# Substitutions in an antibody Fv modelled against a nif11-like leader peptide

The target was a putative ribosomally synthesized peptide with a nif11-like leader, from Prolixibacteraceae, and the sequence shown may be one domain of it.

Target sequence: MAINDAMKFIRESQKDYELRKQVNQCTPDDLFEKLKALGYEFDQSEFEESINMMHVKCQFEEQANQLMQTDMWFKMLLS

Starting Fv, with each chain numbered sequentially: VH: QVQLQESGPGLVAPSQSLSITCTVSGFSLTSYSVNWVRQPPGKGLEWLGMIWRDGSTSYNSALKSRLSISKDNSKSQVFLKMNSLHTDDTARYYCARRQLSRMDYWGQGTTVTVSS VL: DIVLTQSPASLSASVGETVTITCRASGNVYKFTAWYQQKQGKSPQLLVYYADYLADGVPSRFSGSGSGTQYSLKINSLQPDDFGSYYCQHYMDDVFTFGGGTKLEIK

Predicted structure:
């Protein structure tokens, strides 16, 4: 299920330096193909839904800040 | 290999317009945004604006009324136009490729002097 | 608009020393910061991005750190080639902003 891949990517990209470094080398045109090769298959809408679902569950400001940072980062990857 | 190169007029009179061309190679303007940055002699870097992959633009709010950035994707060229020049606009002008929240490749810059 | 206050404005140090340059933002910039080195007469070169990622080819004696509003560039074991100016930069809401710069002079 693509939502599960998006949530897995969000969690792992927050703590995995090498994953984030590899993704930071992408262009918008090759982003989702690269993510699929890394084991994450999802589209933009599934990412946005995953951010929203995880944000609702946040209990602390730092958790919400990390999700906001991740959401802002992903939007940059697309632009 | 990624390269950017600026070409400008050198000397321009006050109140006139500045036009600078950034010619890029090693990447497509449909895949990357390009920034303009200037540096007055002996001073720091100042971001002027950028042109996005889709041709839309973002500008430094303090300079927005005088700036126009455009591009020709097929010629691999980005253009900076600045109107109503002052002597304070004397600077080295750079173009730089945007990579997410950073500028990873820069041109060598071109010096523009605004003087009577 | 976010303002970056960079300090110190100038710094002298000896080869082999460790120096730290700081960049303070007027609001949370979520680690969307970079550091650039500019040697005399040359274009800026990217050193660090996303607060603490080294750009390709940058020696490991350079490191970035920080979060929220406070960011730093640390240079361990200064070399003669490290002479020049250093700039922090942030990106947010489609706007880039630079700090005022730090001139590093090697004794």
């Amino acid at each position: 299920m693509a939502i599960n891949d998006a949530m897995k990517f969000i969690r792992e990209s927050q703590k995995d330096y090498e994953l984030r470094k590899q993704v930071n080398q992408c262009t918008p045109d090759d982003l989702f193909e690269k993510l699929k090769a890394l084991g994450y298959e999802f589209d933009q809408s599934e990412f946005e839904e995953s951010i929203n679902m995880m944000h609702v569950k946040c209990q602390f400001e730092e958790q919400a800040n990390q999700l906001m940072q991740t959401d802002m980062w992903f939007k940059m990857l697309l632009s | 290999q990624v390269q950017l190169q600026e070409s400008g007029p050198g000397l321009v009179a006050p109140s006139q317009s500045l036009s600078i061309t950034c010619t890029v190679s090693g990447f497509s303007l449909t895949s990357y945004s390009v920034n303009w940055v200037r540096q007055p002699p002996g001073k720091g870097l100042e971001w002027l604006g950028m042109i996005w992959r889709d041709g839309s633009t973002s500008y430094n709010s303090a300079l927005k009324s005088r700036l126009s950035i455009s591009k020709d994707n097929s010629k691999s060229q980005v253009f900076l136009k600045m109107n109503s020049l002052h002597t304070d606009d004397t600077a080295r002008y750079y173009c730089a490729r945007r990579q997410l929240s950073r500028m990873d490749y820069w041109g060598q810059g071109t010096t523009v002097t605004v003087s009577s | 608009d976010i303002v970056l206050t960079q300090s110190p404005a100038s710094l002298s140090a000896s080869v082999g020393e460790t120096v730290t340059i700081t960049c303070r933002a007027s609001g949370n910039v979520y680690k969307f910061t970079a550091w650039y080195q500019q040697k005399q007469g040359k274009s800026p070169q990217l050193l660090v991005y996303y607060a603490d990622y080294l750009a390709d080819g940058v020696p490991s004696r350079f490191s970035g750190s920080g979060s929220g509003t406070q960011y730093s560039l640390k240079i361990n074991s200064l070399q003669p080639d490290d002479f020049g100016s250093y700039y922090c930069q942030h990106y947010m809401d489609d706007v880039f902003t630079f700090g005022g710069g730090t001139k590093l002079e090697i004794k």

All structures and effects on binding described here were computed, not measured, and are best read as informed estimates.

Trial 1. Heavy-chain Y32R and light-chain F32G, made together in the starting design, were predicted to reduce affinity greatly. Heavy-chain Tyr32 had only grazed target Thr27, whereas light-chain Phe32, in CDR-L1, had lain against Gln69, Met72, Trp73 and Met76 on a target helix. The variant could not be placed on the target with confidence. Glycine leaves nothing to cover that largely hydrophobic surface, a plausible cause, although neither substitution was tested alone. The starting design remained the running best.

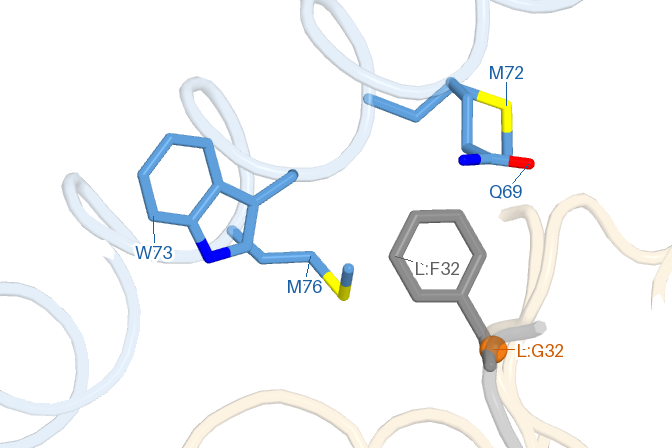
Light-chain F32G is shown with target Gln69, Met72, Trp73 and Met76, with the old side chain in gray, the new in orange and target residues in blue, as in all close-ups. Here and below, any dashes link polar atoms that lie close in one sampled model; the description keeps to bonds found in a majority of the models.

Trial 2. With heavy-chain L100D, in CDR-H3, predicted engagement with the target intensified. Leu100 had touched target Asn24, Met76 and Leu77, while aspartate kept only Met76. Heavy-chain Ser101 also lost its packing with target Met76, and light-chain Tyr30 with target Asn65. These losses did not explain the improvement. The variant became the running best.

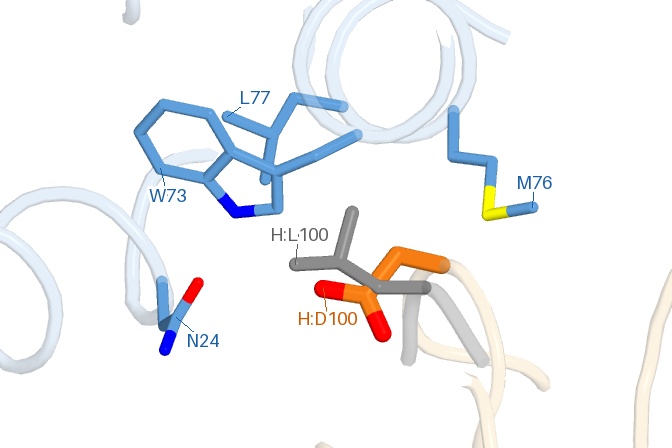
Heavy-chain L100D is shown with target Asn24, Trp73, Met76 and Leu77.

Trial 3. In the presence of light-chain M92L, modelled binding appeared essentially unaffected. Met92, in CDR-L3, had rested against target Met72, which the shorter, branched leucine only brushed. That contact therefore seemed to contribute little, and the substitution was not kept.

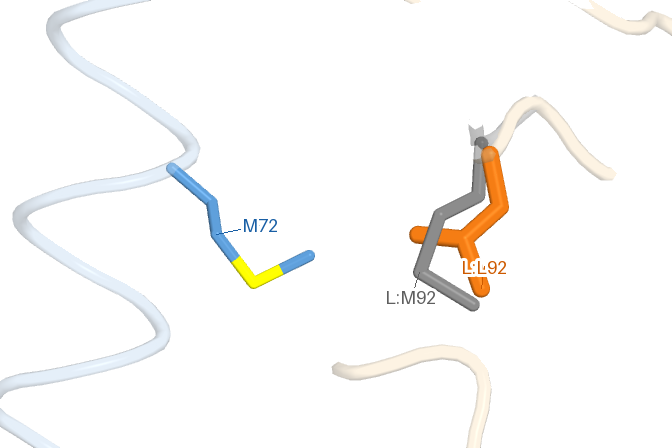
Light-chain M92L is shown with target Met72.

Trial 4. The variant carrying light-chain Y53Q and L54P was predicted to bind far less strongly. In CDR-L2, Tyr53 had covered the helical target residues Tyr17, Arg20 and Lys21, and Leu54 had scarcely reached Tyr17. No reliable arrangement of the complex emerged for the variant. Glutamine offers less nonpolar surface than tyrosine, while proline restricts the backbone and removes its amide hydrogen, so either could have been responsible. Both were discarded.

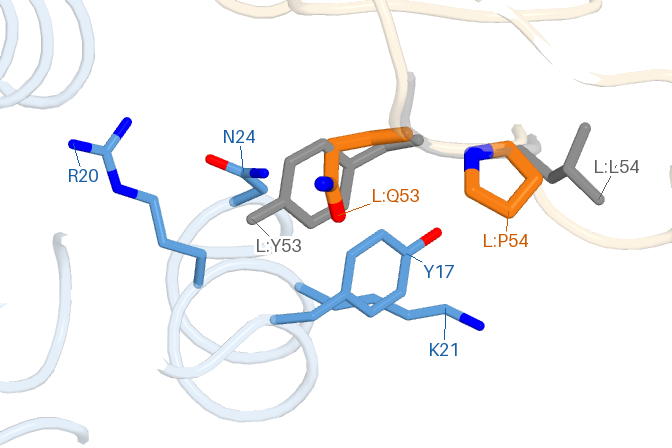
Light-chain Y53Q and L54P are shown laid onto the earlier design's pose, with target Tyr17, Arg20, Lys21 and Asn24.

Trial 5. Light-chain Y53E was, by prediction, a strongly affinity-reducing substitution. Glutamate still lay against target Tyr17 and Arg20, and it added a salt bridge to Arg20 and a hydrogen bond to Asn24, but it lost the tyrosine's contact with Lys21. A carboxylate is costly to strip of water, and the new polar bonds may not have repaid that cost on a patch better suited to nonpolar contact. The running best was unchanged.

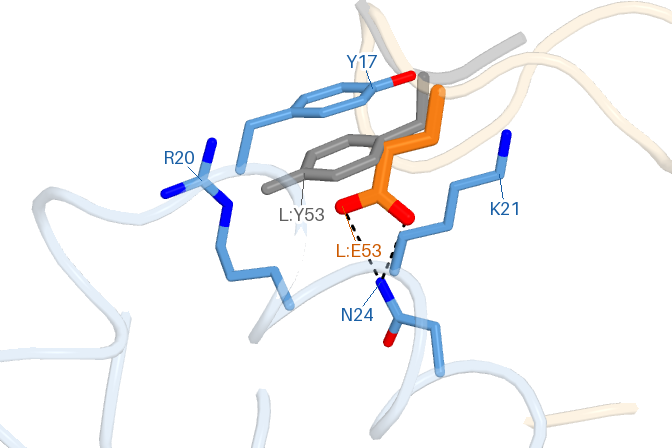
Light-chain Y53E is shown with target Tyr17, Arg20, Lys21 and Asn24.

Trial 6. The light-chain Y91F variant's computed engagement with the target strengthened. Both the old and the new ring at this CDR-L3 position lay against target Met76, so the contacts alone did not account for the gain. The tyrosine hydroxyl had made no hydrogen bond to the target, and removing it may have suited the nonpolar surroundings of the methionine. Y91F joined heavy-chain L100D in the running best.

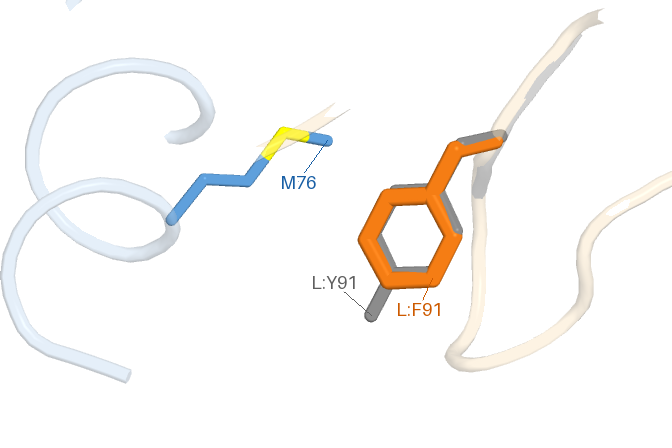
Light-chain Y91F is shown with target Met76.

Trial 7. With heavy-chain R98A, predicted binding appeared greatly diminished. Arg98, in CDR-H3, had hydrogen-bonded to the target's last residue, Ser79, including its backbone, whereas alanine made no lasting contact. Heavy-chain Tyr32 also lost its packing with target Thr27, and heavy-chain Arg53 its hydrogen bond to the backbone of target Leu78. The long arginine side chain, with its hydrogen-bond donors, probably anchored the target's tail and helped hold the neighbouring loops against the target. Arg98 was retained.

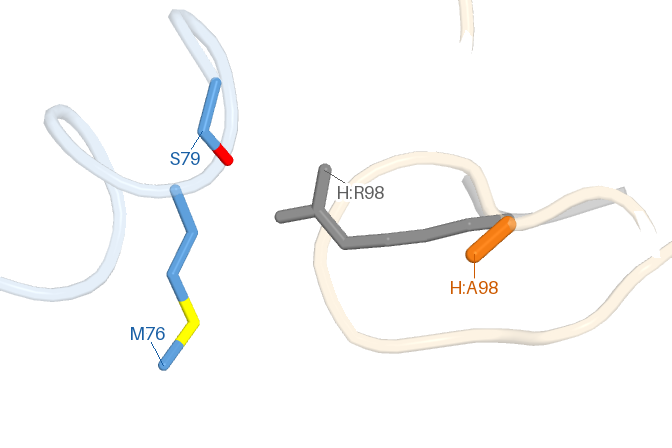
Heavy-chain R98A is shown with target Met76 and Ser79.

Trial 8. The light-chain Y53V variant was expected to bind much less strongly. Valine kept the contacts with target Tyr17 and Lys21 but not Arg20, and new packing between light-chain Lys31 and target Gln69 did not compensate. Nonpolar character alone thus seemed insufficient, perhaps because valine was too short to reach Arg20. The substitution was dropped.

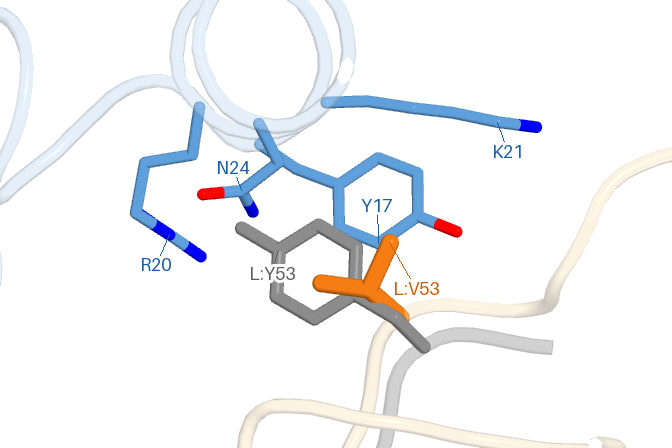
Light-chain Y53V is shown with target Tyr17, Arg20, Lys21 and Asn24.

Trial 9. Heavy-chain S31Y, in CDR-H1, lowered the predicted affinity. Ser31 had hydrogen-bonded to Asp29 in a target loop, while tyrosine merely leaned against that residue. An acidic residue is generally better served by a hydrogen-bond donor than by an adjacent ring, which may explain the loss. Ser31 stayed in the running best.

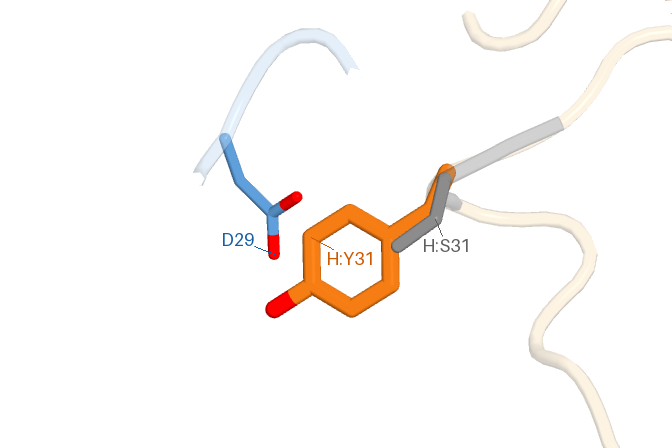
Heavy-chain S31Y is shown with target Asp29.

Trial 10. With light-chain Y50F, modelled engagement remained about steady. Tyr50, in CDR-L2, had hydrogen-bonded to target Arg20 and Gln69 in the starting design, but it had no persistent target contact in the running best. Phenylalanine settled against target Asn24 and Trp73 without a clear benefit, suggesting that either ring was acceptable. The substitution was not carried forward.

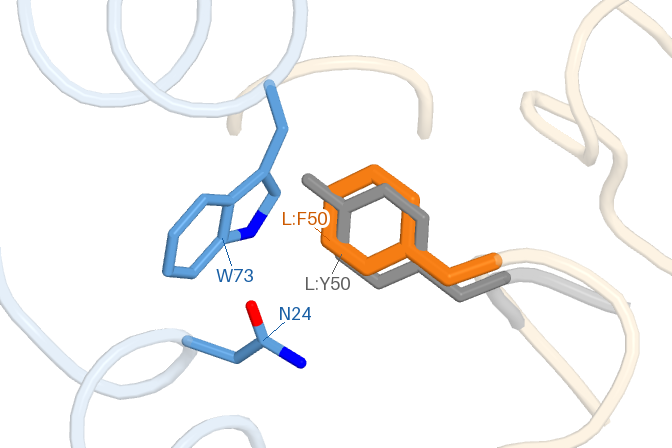
Light-chain Y50F is shown with target Asn24 and Trp73.

Trial 11. In the presence of heavy-chain R53Q, computed binding appeared sharply diminished. Arg53, in CDR-H2, had packed against target Pro28, formed a salt bridge with Asp29 and hydrogen-bonded to the backbone of Leu78. Glutamine did little more than graze target Ser79, and heavy-chain Trp52 lost its packing there. A new backbone hydrogen bond between light-chain Asp52 and target Tyr17 did not offset this. Arginine's reach and charge probably let it span the target's loop and tail, and it was kept.

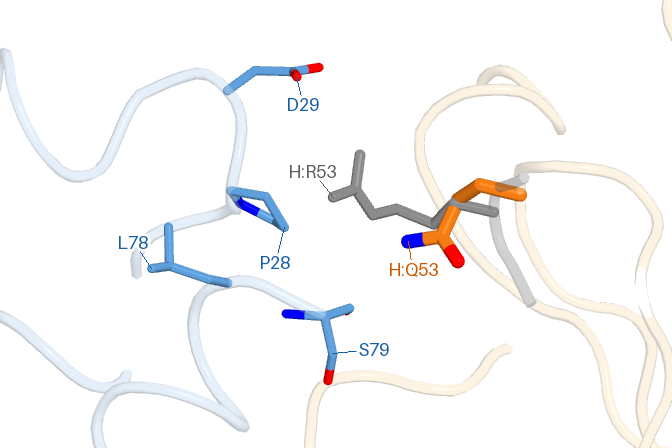
Heavy-chain R53Q is shown with target Pro28, Asp29, Leu78 and Ser79.

Trial 12. The variant combining heavy-chain S101M and light-chain K31Q was predicted to bind more strongly. Ser101 had hardly touched target Met76, whereas the longer, nonpolar methionine packed against it. Lys31 had lacked a stable target contact, whereas glutamine hydrogen-bonded to target Gln69, as one amide readily does with another. Light-chain Tyr49, the Asp52 backbone and Tyr53 gained hydrogen bonds to target Gln25, Tyr17 and Arg20, respectively, while heavy-chain Trp52 lost its packing with target Ser79. The credit could not be divided between the substitutions, and both entered the running best.

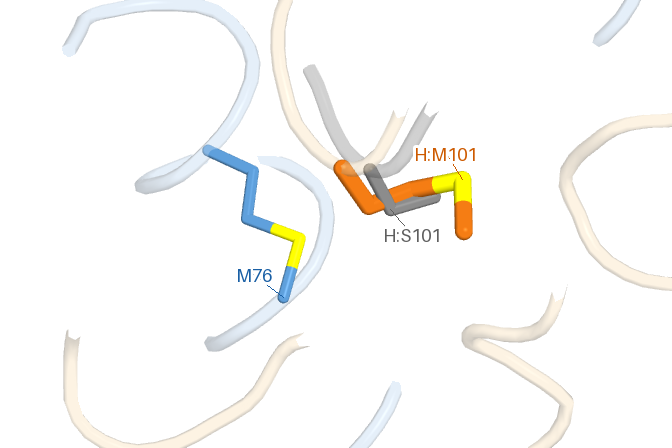
Heavy-chain S101M is shown with target Met76.

Trial 13. Light-chain Y53L was modelled as an affinity-enhancing substitution. Leucine kept the packing with target Tyr17 and Arg20, but gave up the tyrosine's contact with Lys21 and its hydrogen bonds to Arg20 and the Tyr17 backbone. Its neighbours rearranged: light-chain Asp52 traded its backbone bond to target Tyr17 for a salt bridge with Arg20, light-chain Tyr50 left target Asn24 to contact Arg20 and hydrogen-bond to Gln69, and light-chain Tyr49 lost its bond to target Gln25. Leucine, uncharged unlike glutamate and longer than valine, may have covered the patch while leaving the charge of Arg20 accessible. This variant became the running best.

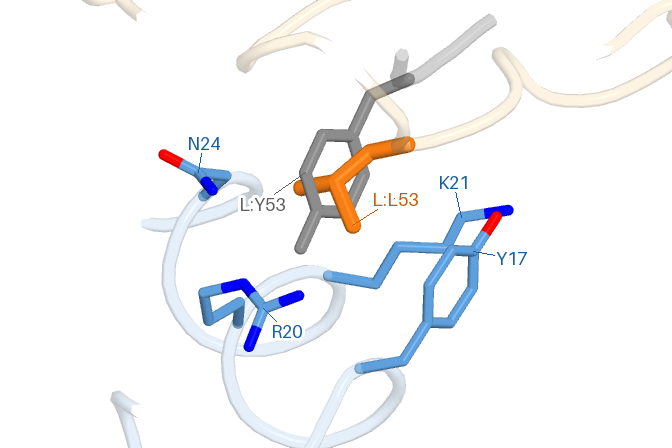
Light-chain Y53L is shown with target Tyr17, Arg20, Lys21 and Asn24.

Trial 14. The light-chain F91R variant's predicted engagement faded markedly. Arginine preserved the packing with target Met76 and added a hydrogen bond to Ser79, and light-chain Met92 regained target Met72. However, heavy-chain Arg98 lost a hydrogen bond to target Ser79, heavy-chain Arg53 lost its bond to the target Leu78 backbone, and light-chain Asp56 lost a salt bridge with target Lys21. The new arginine may have competed with Arg98 for the target's tail while placing a charge in a nonpolar site. Phe91 was retained.

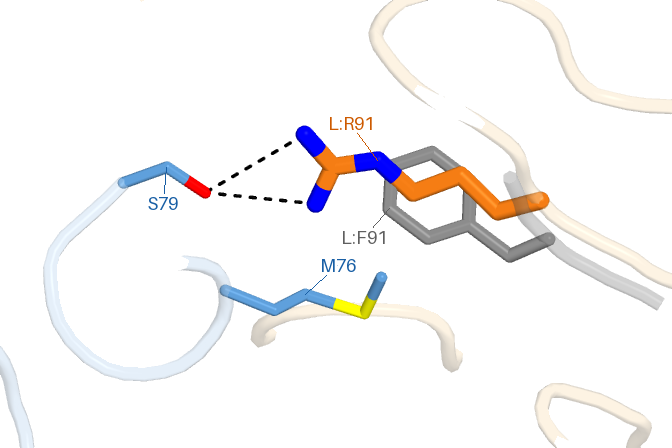
Light-chain F91R is shown with target Met76 and Ser79.

Trial 15. With light-chain L53I, expected binding appeared about the same. Isoleucine added target Lys21 to the contacts with Tyr17 and Arg20, but Lys21 lost its hydrogen bond to the light-chain Leu54 backbone and its salt bridge with light-chain Asp56. These changes may have cancelled, and the two equally sized nonpolar residues seemed interchangeable. Leu53 remained in the running best.

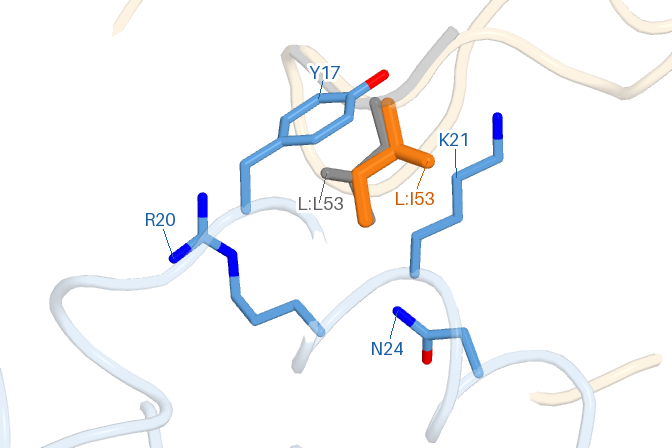
Light-chain L53I is shown with target Tyr17, Arg20, Lys21 and Asn24.

Trial 16. The variant with heavy-chain R53N and light-chain L54E was predicted to bind less strongly. Asparagine made no sustained target contact, forfeiting the arginine's hold on target Pro28 and the Leu78 backbone. Glu54 kept the backbone hydrogen bonds that Leu54 had made to target Tyr17 and Lys21, although light-chain Asp56 lost its salt bridge with Lys21. The earlier R53Q result pointed toward the loss of arginine, but this trial could not separate the two effects. Neither substitution was kept.

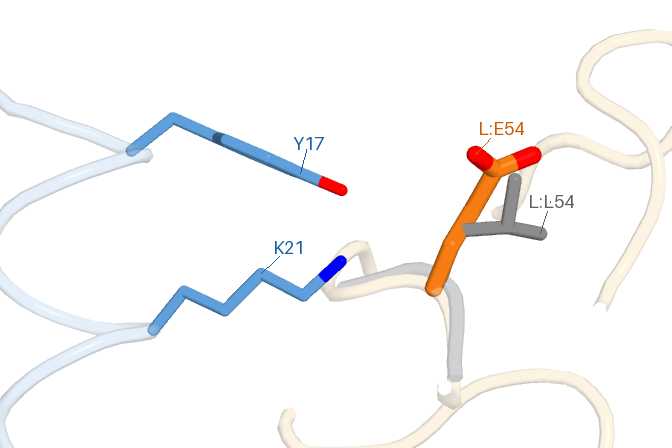
Light-chain L54E is shown with target Tyr17 and Lys21.

The best design overall came from trial 13 and carried heavy-chain L100D and S101M with light-chain K31Q, Y53L and Y91F. It was predicted to bind far better than the starting design, with a confidently modelled interface.

Final sequence: VH: QVQLQESGPGLVAPSQSLSITCTVSGFSLTSYSVNWVRQPPGKGLEWLGMIWRDGSTSYNSALKSRLSISKDNSKSQVFLKMNSLHTDDTARYYCARRQDMRMDYWGQGTTVTVSS VL: DIVLTQSPASLSASVGETVTITCRASGNVYQFTAWYQQKQGKSPQLLVYYADLLADGVPSRFSGSGSGTQYSLKINSLQPDDFGSYYCQHFMDDVFTFGGGTKLEIK

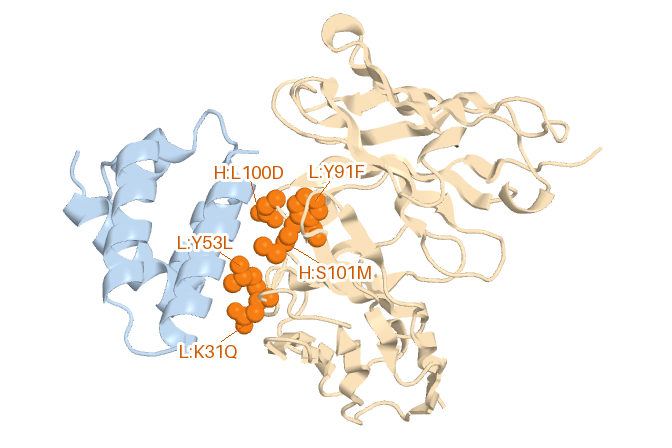
The whole final complex is shown with the target in pale blue, the binder in pale orange and the side chains that differ from the start as orange spheres.

Against this target, the predictions favored nonpolar cover for the helix bearing Met72, Trp73 and Met76. Light-chain Phe32 and Phe91 and heavy-chain Met101 supplied it, with light-chain Gln31 hydrogen-bonding to target Gln69 nearby, though only Phe91 was tested on its own. Heavy-chain position 100 preferred aspartate to leucine for reasons the contacts did not reveal. At the target's tail and Pro28 loop, the predictions favored long, positively charged hydrogen-bond donors, namely the arginines at heavy-chain positions 53 and 98. Over target Tyr17 and Arg20, they favored leucine or isoleucine at light-chain position 53, with light-chain Asp52 and Asp56 pairing with target Arg20 and Lys21 in the best design.

The predictions argued against shortening either heavy-chain arginine, placing glutamate or valine at light-chain position 53, putting arginine at light-chain position 91, or replacing heavy-chain Ser31 with tyrosine. An added salt bridge or hydrogen bond was not enough by itself, and the favored side chains were generally those that suited their own site while preserving the binder's hold on the target's tail.